Designing a nanobody against an Hpt domain-containing protein

The surface this nanobody covers is formed by helices of its target, an Hpt domain-containing protein. It combines a tyrosine and a stretch of small or hydrophobic side chains with several polar and charged ones. All structures and binding effects described here are computed predictions, not experimental findings.

Target sequence: MVAEFSNPHIPTGDAPLFDLNHLQRYTGEDADLQKELLSLMIEQAERCLGLMMIAQERSDWRTAVHTLKGAARGVGAFALGDLCDQAEELPDIAWPGARVKIKYGIAATREAFGDLAG

Starting nanobody: QVQLQESGGGLVQAGGSLRLSCAVSGSAIRILLMGWYRQAPGKQREFVASIAIGGKINYRDSVKGRFTISRDNAKNTVYLQMNSLKPEDTAVYYCNAEIIRLTELIEFGNYWGQGTQVTVSS

Predicted structure:
Amino acid sequence: MVAEFSNPHIPTGDAPLFDLNHLQRYTGEDADLQKELLSLMIEQAERCLGLMMIAQERSDWRTAVHTLKGAARGVGAFALGDLCDQAEELPDIAWPGARVKIKYGIAATREAFGDLAG
Amino acid sequence: QVQLQESGGGLVQAGGSLRLSCAVSGSAIRILLMGWYRQAPGKQREFVASIAIGGKINYRDSVKGRFTISRDNAKNTVYLQMNSLKPEDTAVYYCNAEIIRLTELIEFGNYWGQGTQVTVSS
Repeated sequence: MVAEFSNPHIPTGDAPLFDLNHLQRYTGEDADLQKELLSLMIEQAERCLGLMMIAQERSDWRTAVHTLKGAARGVGAFALGDLCDQAEELPDIAWPGARVKIKYGIAATREAFGDLAG
Repeated sequence: QVQLQESGGGLVQAGGSLRLSCAVSGSAIRILLMGWYRQAPGKQREFVASIAIGGKINYRDSVKGRFTISRDNAKNTVYLQMNSLKPEDTAVYYCNAEIIRLTELIEFGNYWGQGTQVTVSS
């Protein structure tokens, strides 16, 4: 708990799955740019999840989770970002559970993007 | 490696002008947002101006009409034209950028320059 200031069993806090206003800081109403950035984040999320699945060393895990966290927060997917923040420094015994939570989080995030991601 | 390099600071008389530049270096980058912050001695760092990849520009109220932010996408460089400078504009000015690195792993990052001193003599 010292490394985490919230209960680790409650990963879905108050953060939104997708904050369009945050994305619009970059894109305004440019639908093509919105689609590009959201598609890049989803592609990255799938890559990072794959790396998490095969991680053996803590450094490999941390890198994959940190990369996904940054990508998620970059487009306004703050719930997924918070899940990643909670998972970043987890010991390997906790990794199977974190993979499941993040896989579900990616799916929920993609659904929240809706037609904007194409 | 992403690096930000400010230039253009210096000493200027009140009412004068300076133009700050911030060049971003790094391979395979896409700059989402660039901006300028400043920090006077004993004060918190404060926002000055920003320009987003989509073109949206924001200014701190106290600099509107005097400062103009612009960019040169070919050079990955942002500029801050500062006119009608006042002694209260004296500060270290920092460049800030939010960037996607488009390497094998796509990375979002927030980067800062080292800062450039602007001094407006009273």

Residues are numbered sequentially along each chain, without an antibody scheme. At the start, binder L32 and L33 in CDR1 and A52, I53 and G54 in CDR2 gather around target Y26, while binder R30 forms a salt bridge with target E36. In CDR3, E98 reaches target R25 and Y26, L102 and I106 lie against target L40, and F108 covers target A71, G74 and V75. Each round makes substitutions in the working design, the best one so far.

1. Are L32H, I100F, L102W and I106Q together likely to make the binder stickier toward the target? Prediction: no, likely less sticky. The original aliphatic side chains lie along target Y26, L37 and L40, with I100 only grazing L37. Their replacements are more polar or bulkier, which may suit this greasy surface poorly, but the variant cannot be placed reliably and no single substitution can be blamed. The starting design stays.

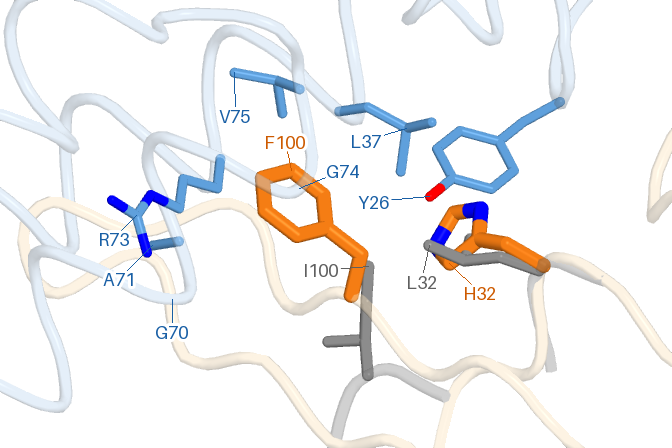
L32H and I100F laid onto the earlier pose, with old side chains gray, new ones orange and target residues, including Y26, L37 and V75, blue. Throughout, dashed lines are the polar contacts of just the one model drawn; a bond that most other predictions lack is treated as absent in the text.

2. Would the L33R variant bind the target less well than the working design? Prediction: yes, less well. Binder L33 rests against target Y26, and with arginine there the binding geometry becomes uncertain. A long, charged side chain is probably a poor stand-in for compact hydrocarbon beside this ring, and leucine is kept.

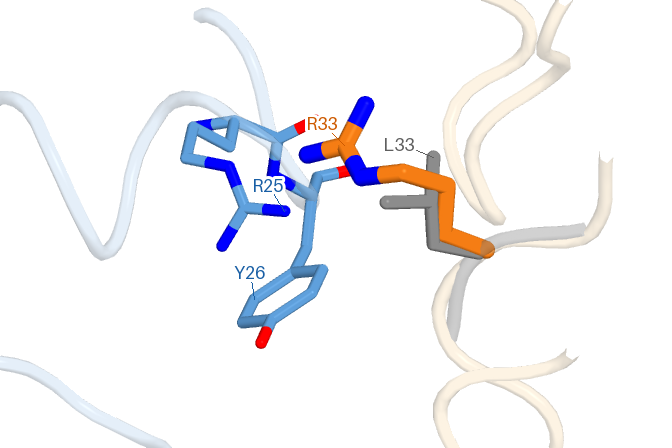
L33R laid onto the earlier pose, beside target R25 and Y26.

3. Does I53M in CDR2 strengthen binding to the target? Prediction: yes, it strengthens binding. Isoleucine touches target Y26 and L33. Methionine keeps those contacts, extends to target L37 and gains a hydrogen bond between its backbone and that of Y26. Its longer, unbranched side chain plausibly reaches further while letting the loop settle. I53M joins the working design.

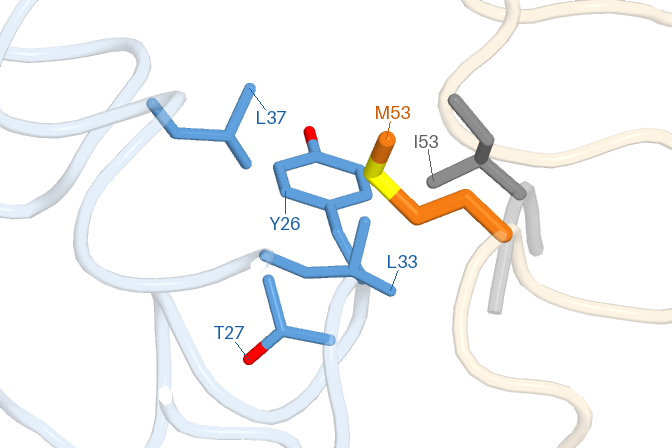
I53M with target Y26, T27, L33 and L37.

4. Does F108W in CDR3 give the target a stronger partner? Prediction: yes, a stronger partner. Like phenylalanine, tryptophan covers target A71, G74 and V75, but it also reaches L40 and M41. Alanine and glycine leave room on a helix face, which the larger ring seems to fill more completely. Although binder I106 loses its contact with target L40, F108W is carried forward.

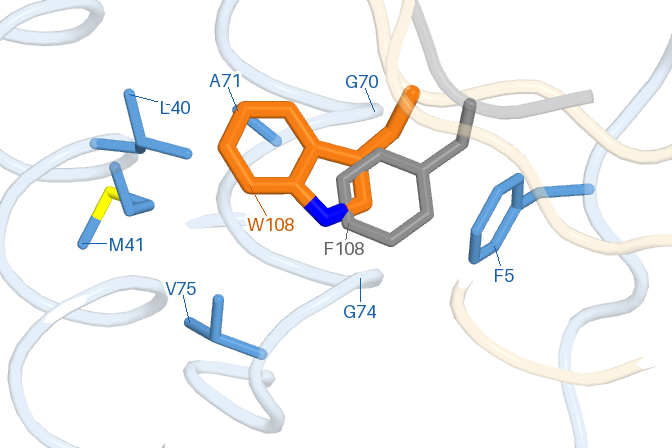
F108W with target L40, M41, A71, G74 and V75.

5. Is N110Q likely to make the binder stickier? Prediction: no, likely about unchanged. Neither asparagine nor glutamine at this CDR3 position holds a lasting contact with the target, so lengthening the amide side chain has little to act on. The working design keeps N110.

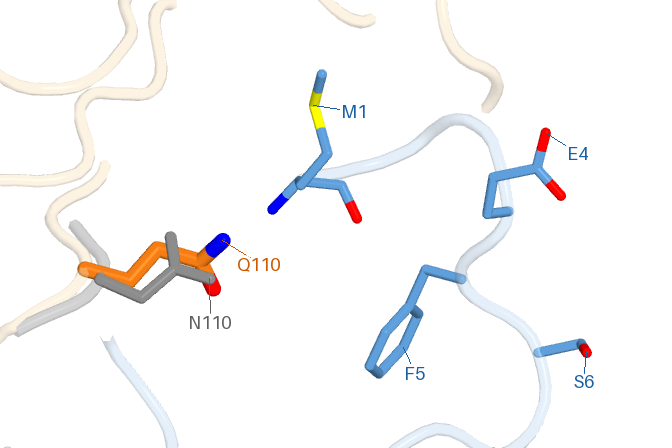
N110Q with target M1, E4, F5 and S6.

6. Would a variant with A52M, M53T, E104D and W108E bind less well than the working design? Prediction: yes, far less well. Beforehand, binder A52 and M53 sit against target Y26, E104 makes a backbone hydrogen bond to target R47, and W108 fills its hydrophobic patch. No dependable pose emerges afterward. Putting a carboxylate where the indole lies is one likely cost, though the other changes may contribute. All are discarded.

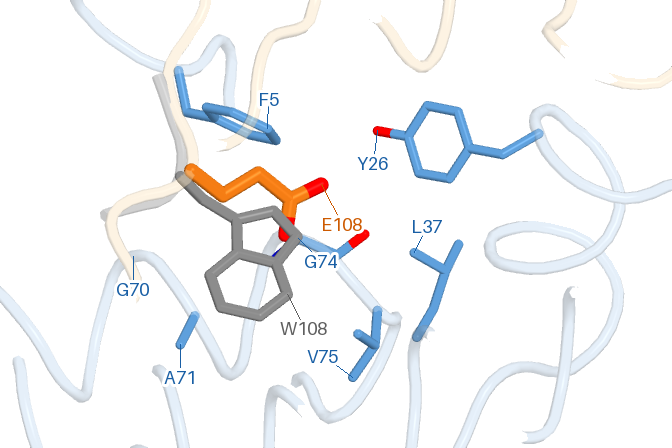
W108E laid onto the earlier pose, near target G70, A71, G74 and V75.

7. Does L33F in the binder strengthen binding? Prediction: no, binding gets weaker. Phenylalanine lies against target Y26 just as leucine does, so the contacts do not explain the loss. Offering an aromatic partner to a tyrosine is no guarantee of a better fit, and leucine stays.

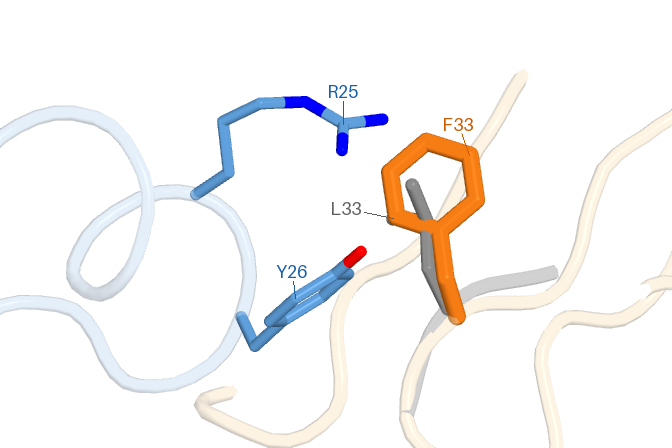
L33F beside target R25 and Y26.

8. Do M53L, L102S, L105I and N110Y give the target a stronger partner? Prediction: no, a much weaker one. Binder L53 keeps the backbone hydrogen bond to target Y26 and still touches target L33, but no longer packs against Y26 or L37. S102 lets go of target L40, and I105 only skims target Q44, R47 and T67, where leucine rests firmly on R47 and T67. Binder Y110 now brushes Y26 and I106 meets Q44, apparently too little to offset the lost packing. The set is dropped.

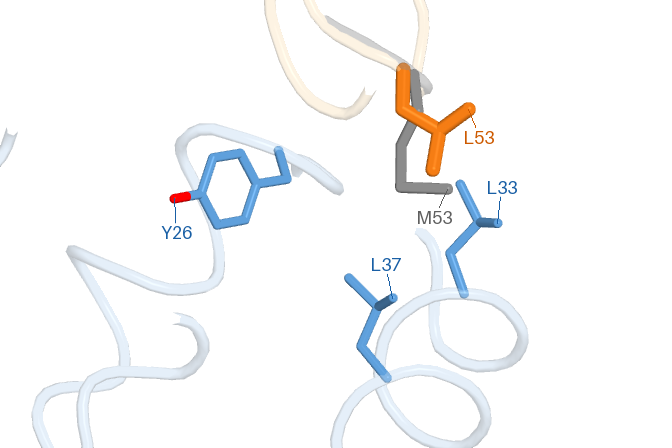
M53L with target Y26, L33 and L37.

9. Are A28I, I106V, E107Q and N110Q likely to make the binder stickier? Prediction: yes, likely stickier. Binder V106 keeps the backbone hydrogen bond to target Q44 and also nestles against that residue. Position 107 trades a glancing contact with Q44 for one with target T67, while positions 28 and 110 still have no regular partner. Elsewhere, binder L105 gains target L51 and L102 loses target L40. This suggests that CDR3 reseats itself, but no one substitution can take the credit. All four enter the working design.

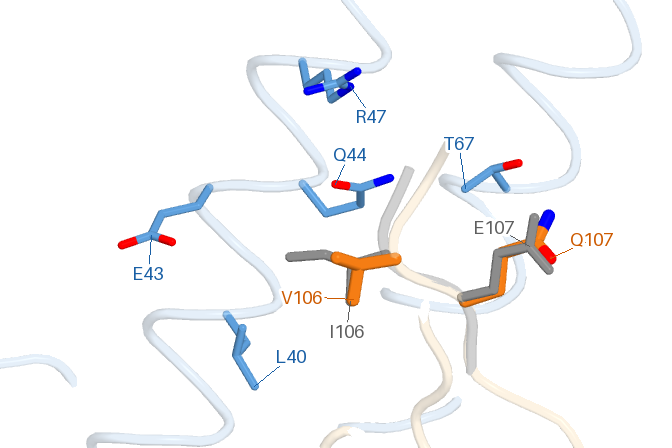
I106V and E107Q with target L40, E43, Q44, R47 and T67.

10. Would the G54K variant bind less well than the working design? Prediction: yes, far less well. Lysine in this CDR2 position touches target T27, D30 and L33 and forms a salt bridge with D30. However, glycine's backbone hydrogen bond to target Y26 disappears, binder A52 and M53 stop packing against Y26, and M53 loses target L37. Glycine probably allows a close approach that is worth more than the new charge pair, and it is retained.

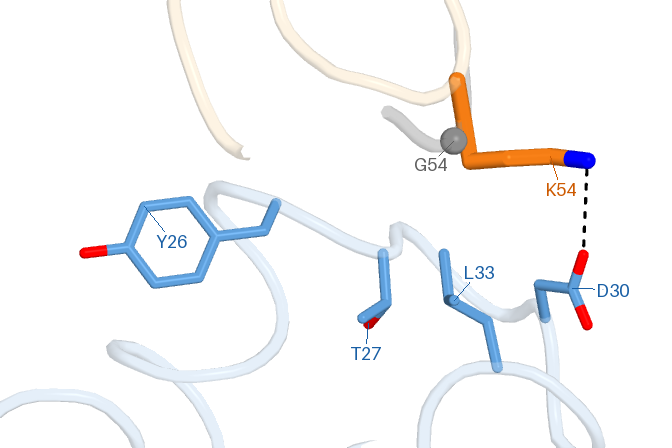
G54K with target Y26, T27, D30 and L33.

11. Do I29G, R30K, L33F and L105T strengthen binding? Prediction: no, binding gets much weaker. These binder positions supply, in order, a light touch on target L40, the salt bridge with E36, contact with Y26, and packing across R47, L51 and T67. The variant's placement is too uncertain to say which survive. L33F is unfavorable alone in round 7, and the smaller glycine and threonine may add to the cost. None is kept.

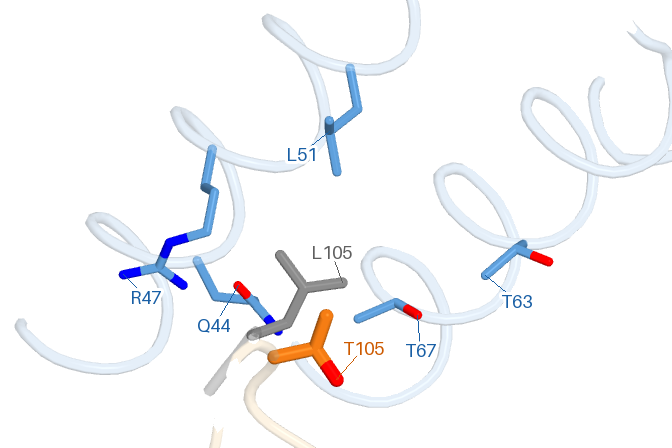
L105T with target Q44, R47, L51, T63 and T67.

12. Do I29W, L32P, G54Y and L105R give the target a stronger partner? Prediction: no, a far weaker one. With no trustworthy pose, the reasons are conjecture. Proline may distort CDR1 where L32 meets target Y26 and L37, tyrosine may crowd the backbone contact at G54, and R105 would bring positive charge next to target R47. Tryptophan also adds bulk where I29 just reaches target L40. The working design stands.

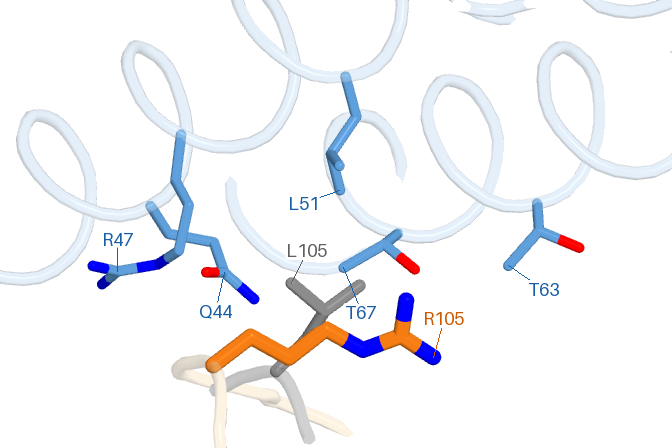
L105R with target Q44, R47, L51, T63 and T67.

13. Is E104L in CDR3 likely to make the binder stickier? Prediction: no, likely less sticky. In the working design, glutamate only grazes target R47, and leucine finds no steady partner at all. The contacts explain little, although attraction between glutamate and arginine could matter even without close packing. E104 remains.

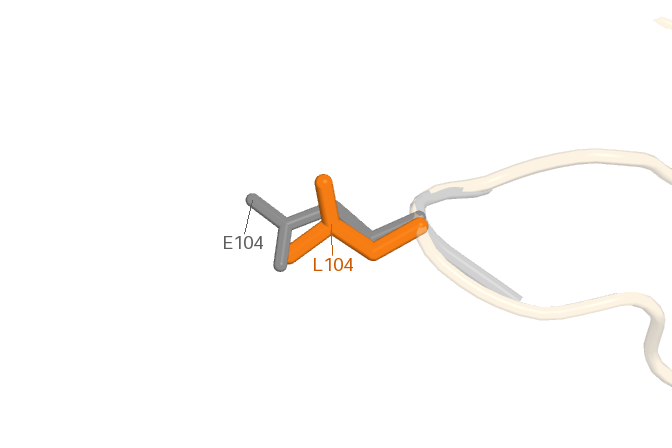
E104L, with no target residue near enough to be drawn.

14. Would a variant with R30Y, L32F, A52Y and W108M bind less well than the working design? Prediction: yes, far less well. Tyrosine cannot reproduce the salt bridge from binder R30 to target E36, rings at 32 and 52 may overcrowd target Y26, and methionine lacks the broad face of W108. The variant has no reliable pose to separate these possibilities, and it is set aside.

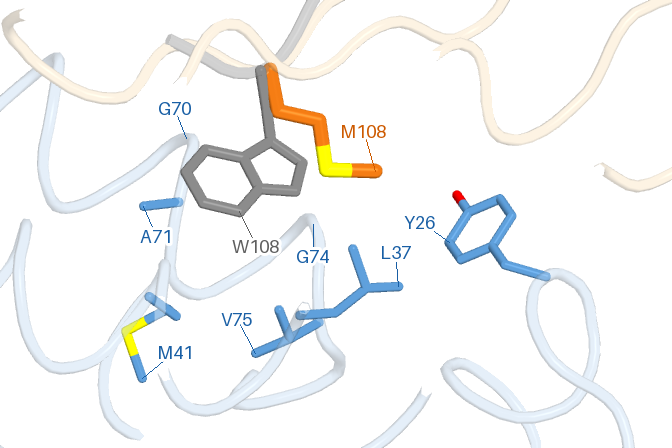
W108M laid onto the earlier pose, near target M41, G70, A71, G74 and V75.

15. Does W108L alone strengthen binding? Prediction: no, binding gets much weaker. Binder W108 spans target L40, M41, G70, A71, G74 and V75, and with leucine there the complex has no well-defined arrangement. Since both residues are hydrophobic, the size and flatness of the ring appear to be what counts, in line with the gain from F108W. Tryptophan stays.

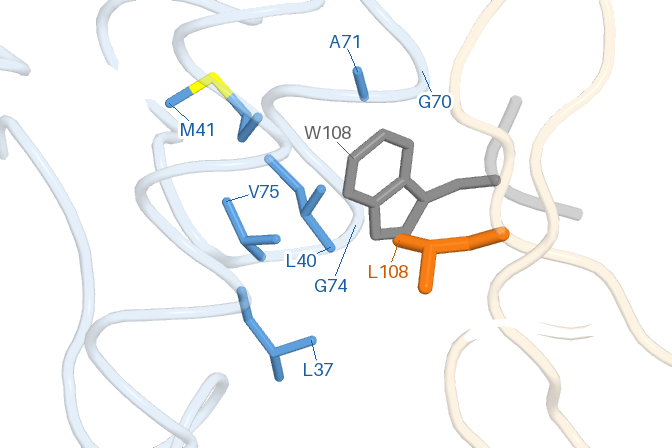
W108L with target L37, L40, M41, G70, A71, G74 and V75.

16. Does L33I in the binder give the target a stronger partner? Prediction: no, a roughly equivalent one. Isoleucine takes over leucine's contact with target Y26. Read alongside the losses with arginine and phenylalanine, this suggests a preference for a medium-sized aliphatic side chain, with some freedom in branching. The working design keeps leucine.

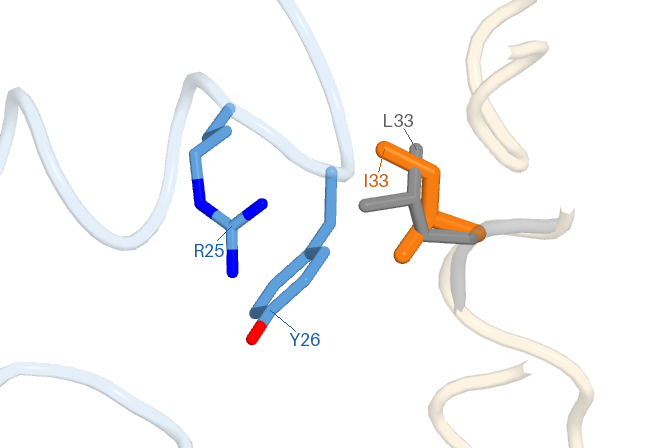
L33I beside target R25 and Y26, with the old binder laid onto the new pose.

17. Are L32R, G54H, E104D and V106F likely to make the binder stickier? Prediction: no, likely much less sticky. Arginine brings charge to the hydrophobic contact with target Y26 and L37, histidine adds bulk at the backbone bond to Y26, aspartate shortens the reach toward R47, and phenylalanine enlarges the residue lying on Q44. Any of these might hurt, but the new contacts cannot be established. The set is rejected.

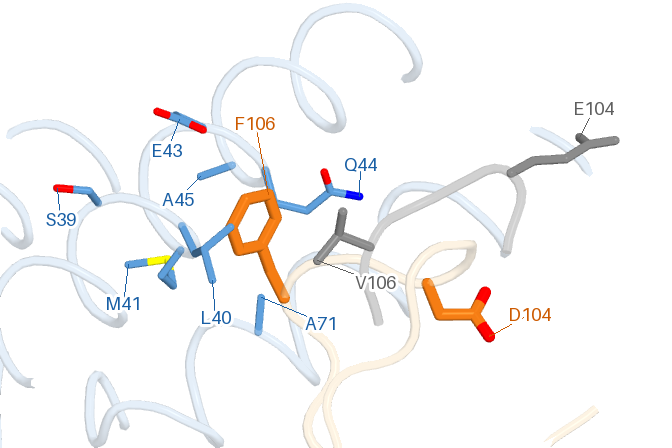
V106F and E104D laid onto the earlier pose, near target L40, E43 and Q44.

18. Would a variant with L32F, I100T, L105V and V106D bind less well than the working design? Prediction: yes, far less well. Binder I100 skirts target L37 and L40, L105 lies across R47, L51 and T67, and V106 rests on Q44. Making these CDR3 residues shorter or more polar plausibly costs packing, while F32 may crowd target Y26. The variant's position on the target is unresolved, and nothing is carried forward.

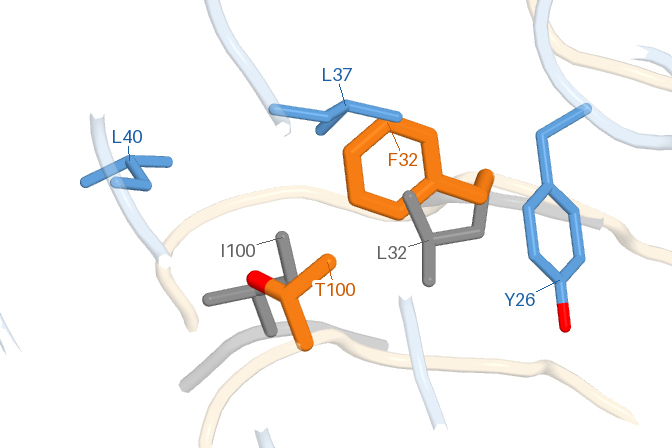
L32F and I100T laid onto the earlier pose, near target Y26, L37 and L40.

19. Do R30P, A52S, I100L and L105I strengthen binding? Prediction: no, binding gets much weaker. Proline removes the charge that pairs with target E36, and serine puts a hydroxyl beside target Y26. The swaps at 100 and 105 alter branching near target L40 and L51, respectively. No convincing pose is found, so the cause cannot be narrowed down, and the working design is unchanged.

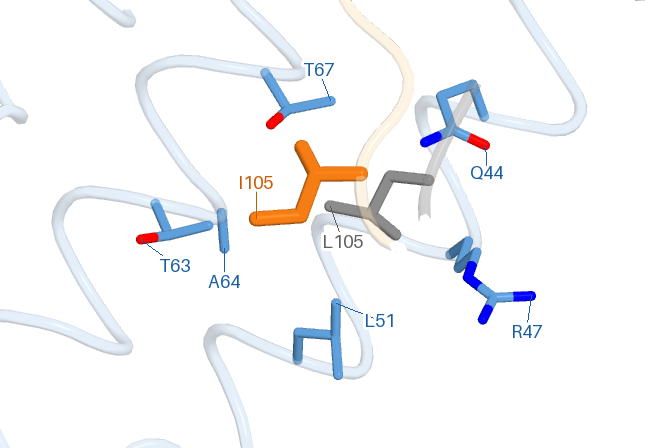
L105I laid onto the earlier pose, near target R47, L51 and T67.

The best design overall is the one from round 9, carrying A28I, I53M, I106V, E107Q, F108W and N110Q. It is predicted to bind far better than the start, with a confidently modelled interface.

Final nanobody: QVQLQESGGGLVQAGGSLRLSCAVSGSIIRILLMGWYRQAPGKQREFVASIAMGGKINYRDSVKGRFTISRDNAKNTVYLQMNSLKPEDTAVYYCNAEIIRLTELVQWGQYWGQGTQVTVSS

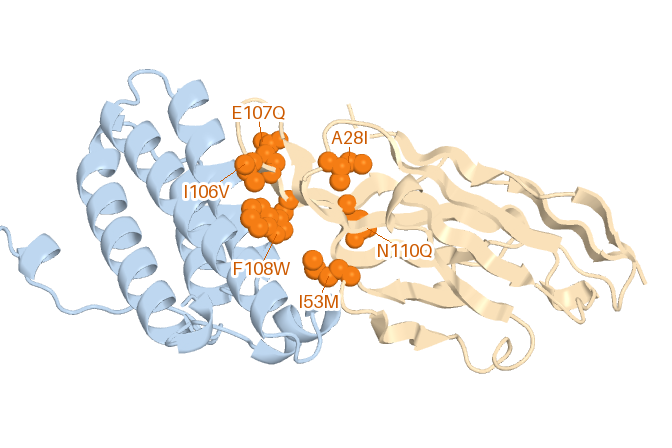
The whole final complex, with the target pale blue, the binder pale orange and side chains that differ from the start as orange spheres.

For this target, the predictions favor a binder that encloses target Y26 and fills the hydrophobic patch around target M41, A71 and G74. The clearest evidence comes from single substitutions, which favor tryptophan at binder position 108, methionine at 53, glycine at 54 and leucine or isoleucine at 33. Glutamate is preferred to leucine at 104, while 110 accepts either amide.

The modelled interface also uses binder L32, A52 and E98 around target Y26, a positive R30 opposite target E36, leucine at 105 across target R47, L51 and T67, and a compact valine at 106 on target Q44. These preferences are less certain, because E98 is never varied and the others change only in groups. The predictions argue against giving up the large ring at 108, placing arginine or phenylalanine at binder position 33, making several hydrophobic contacts polar at once, and gaining a salt bridge at 54 at the expense of the close fit around target Y26.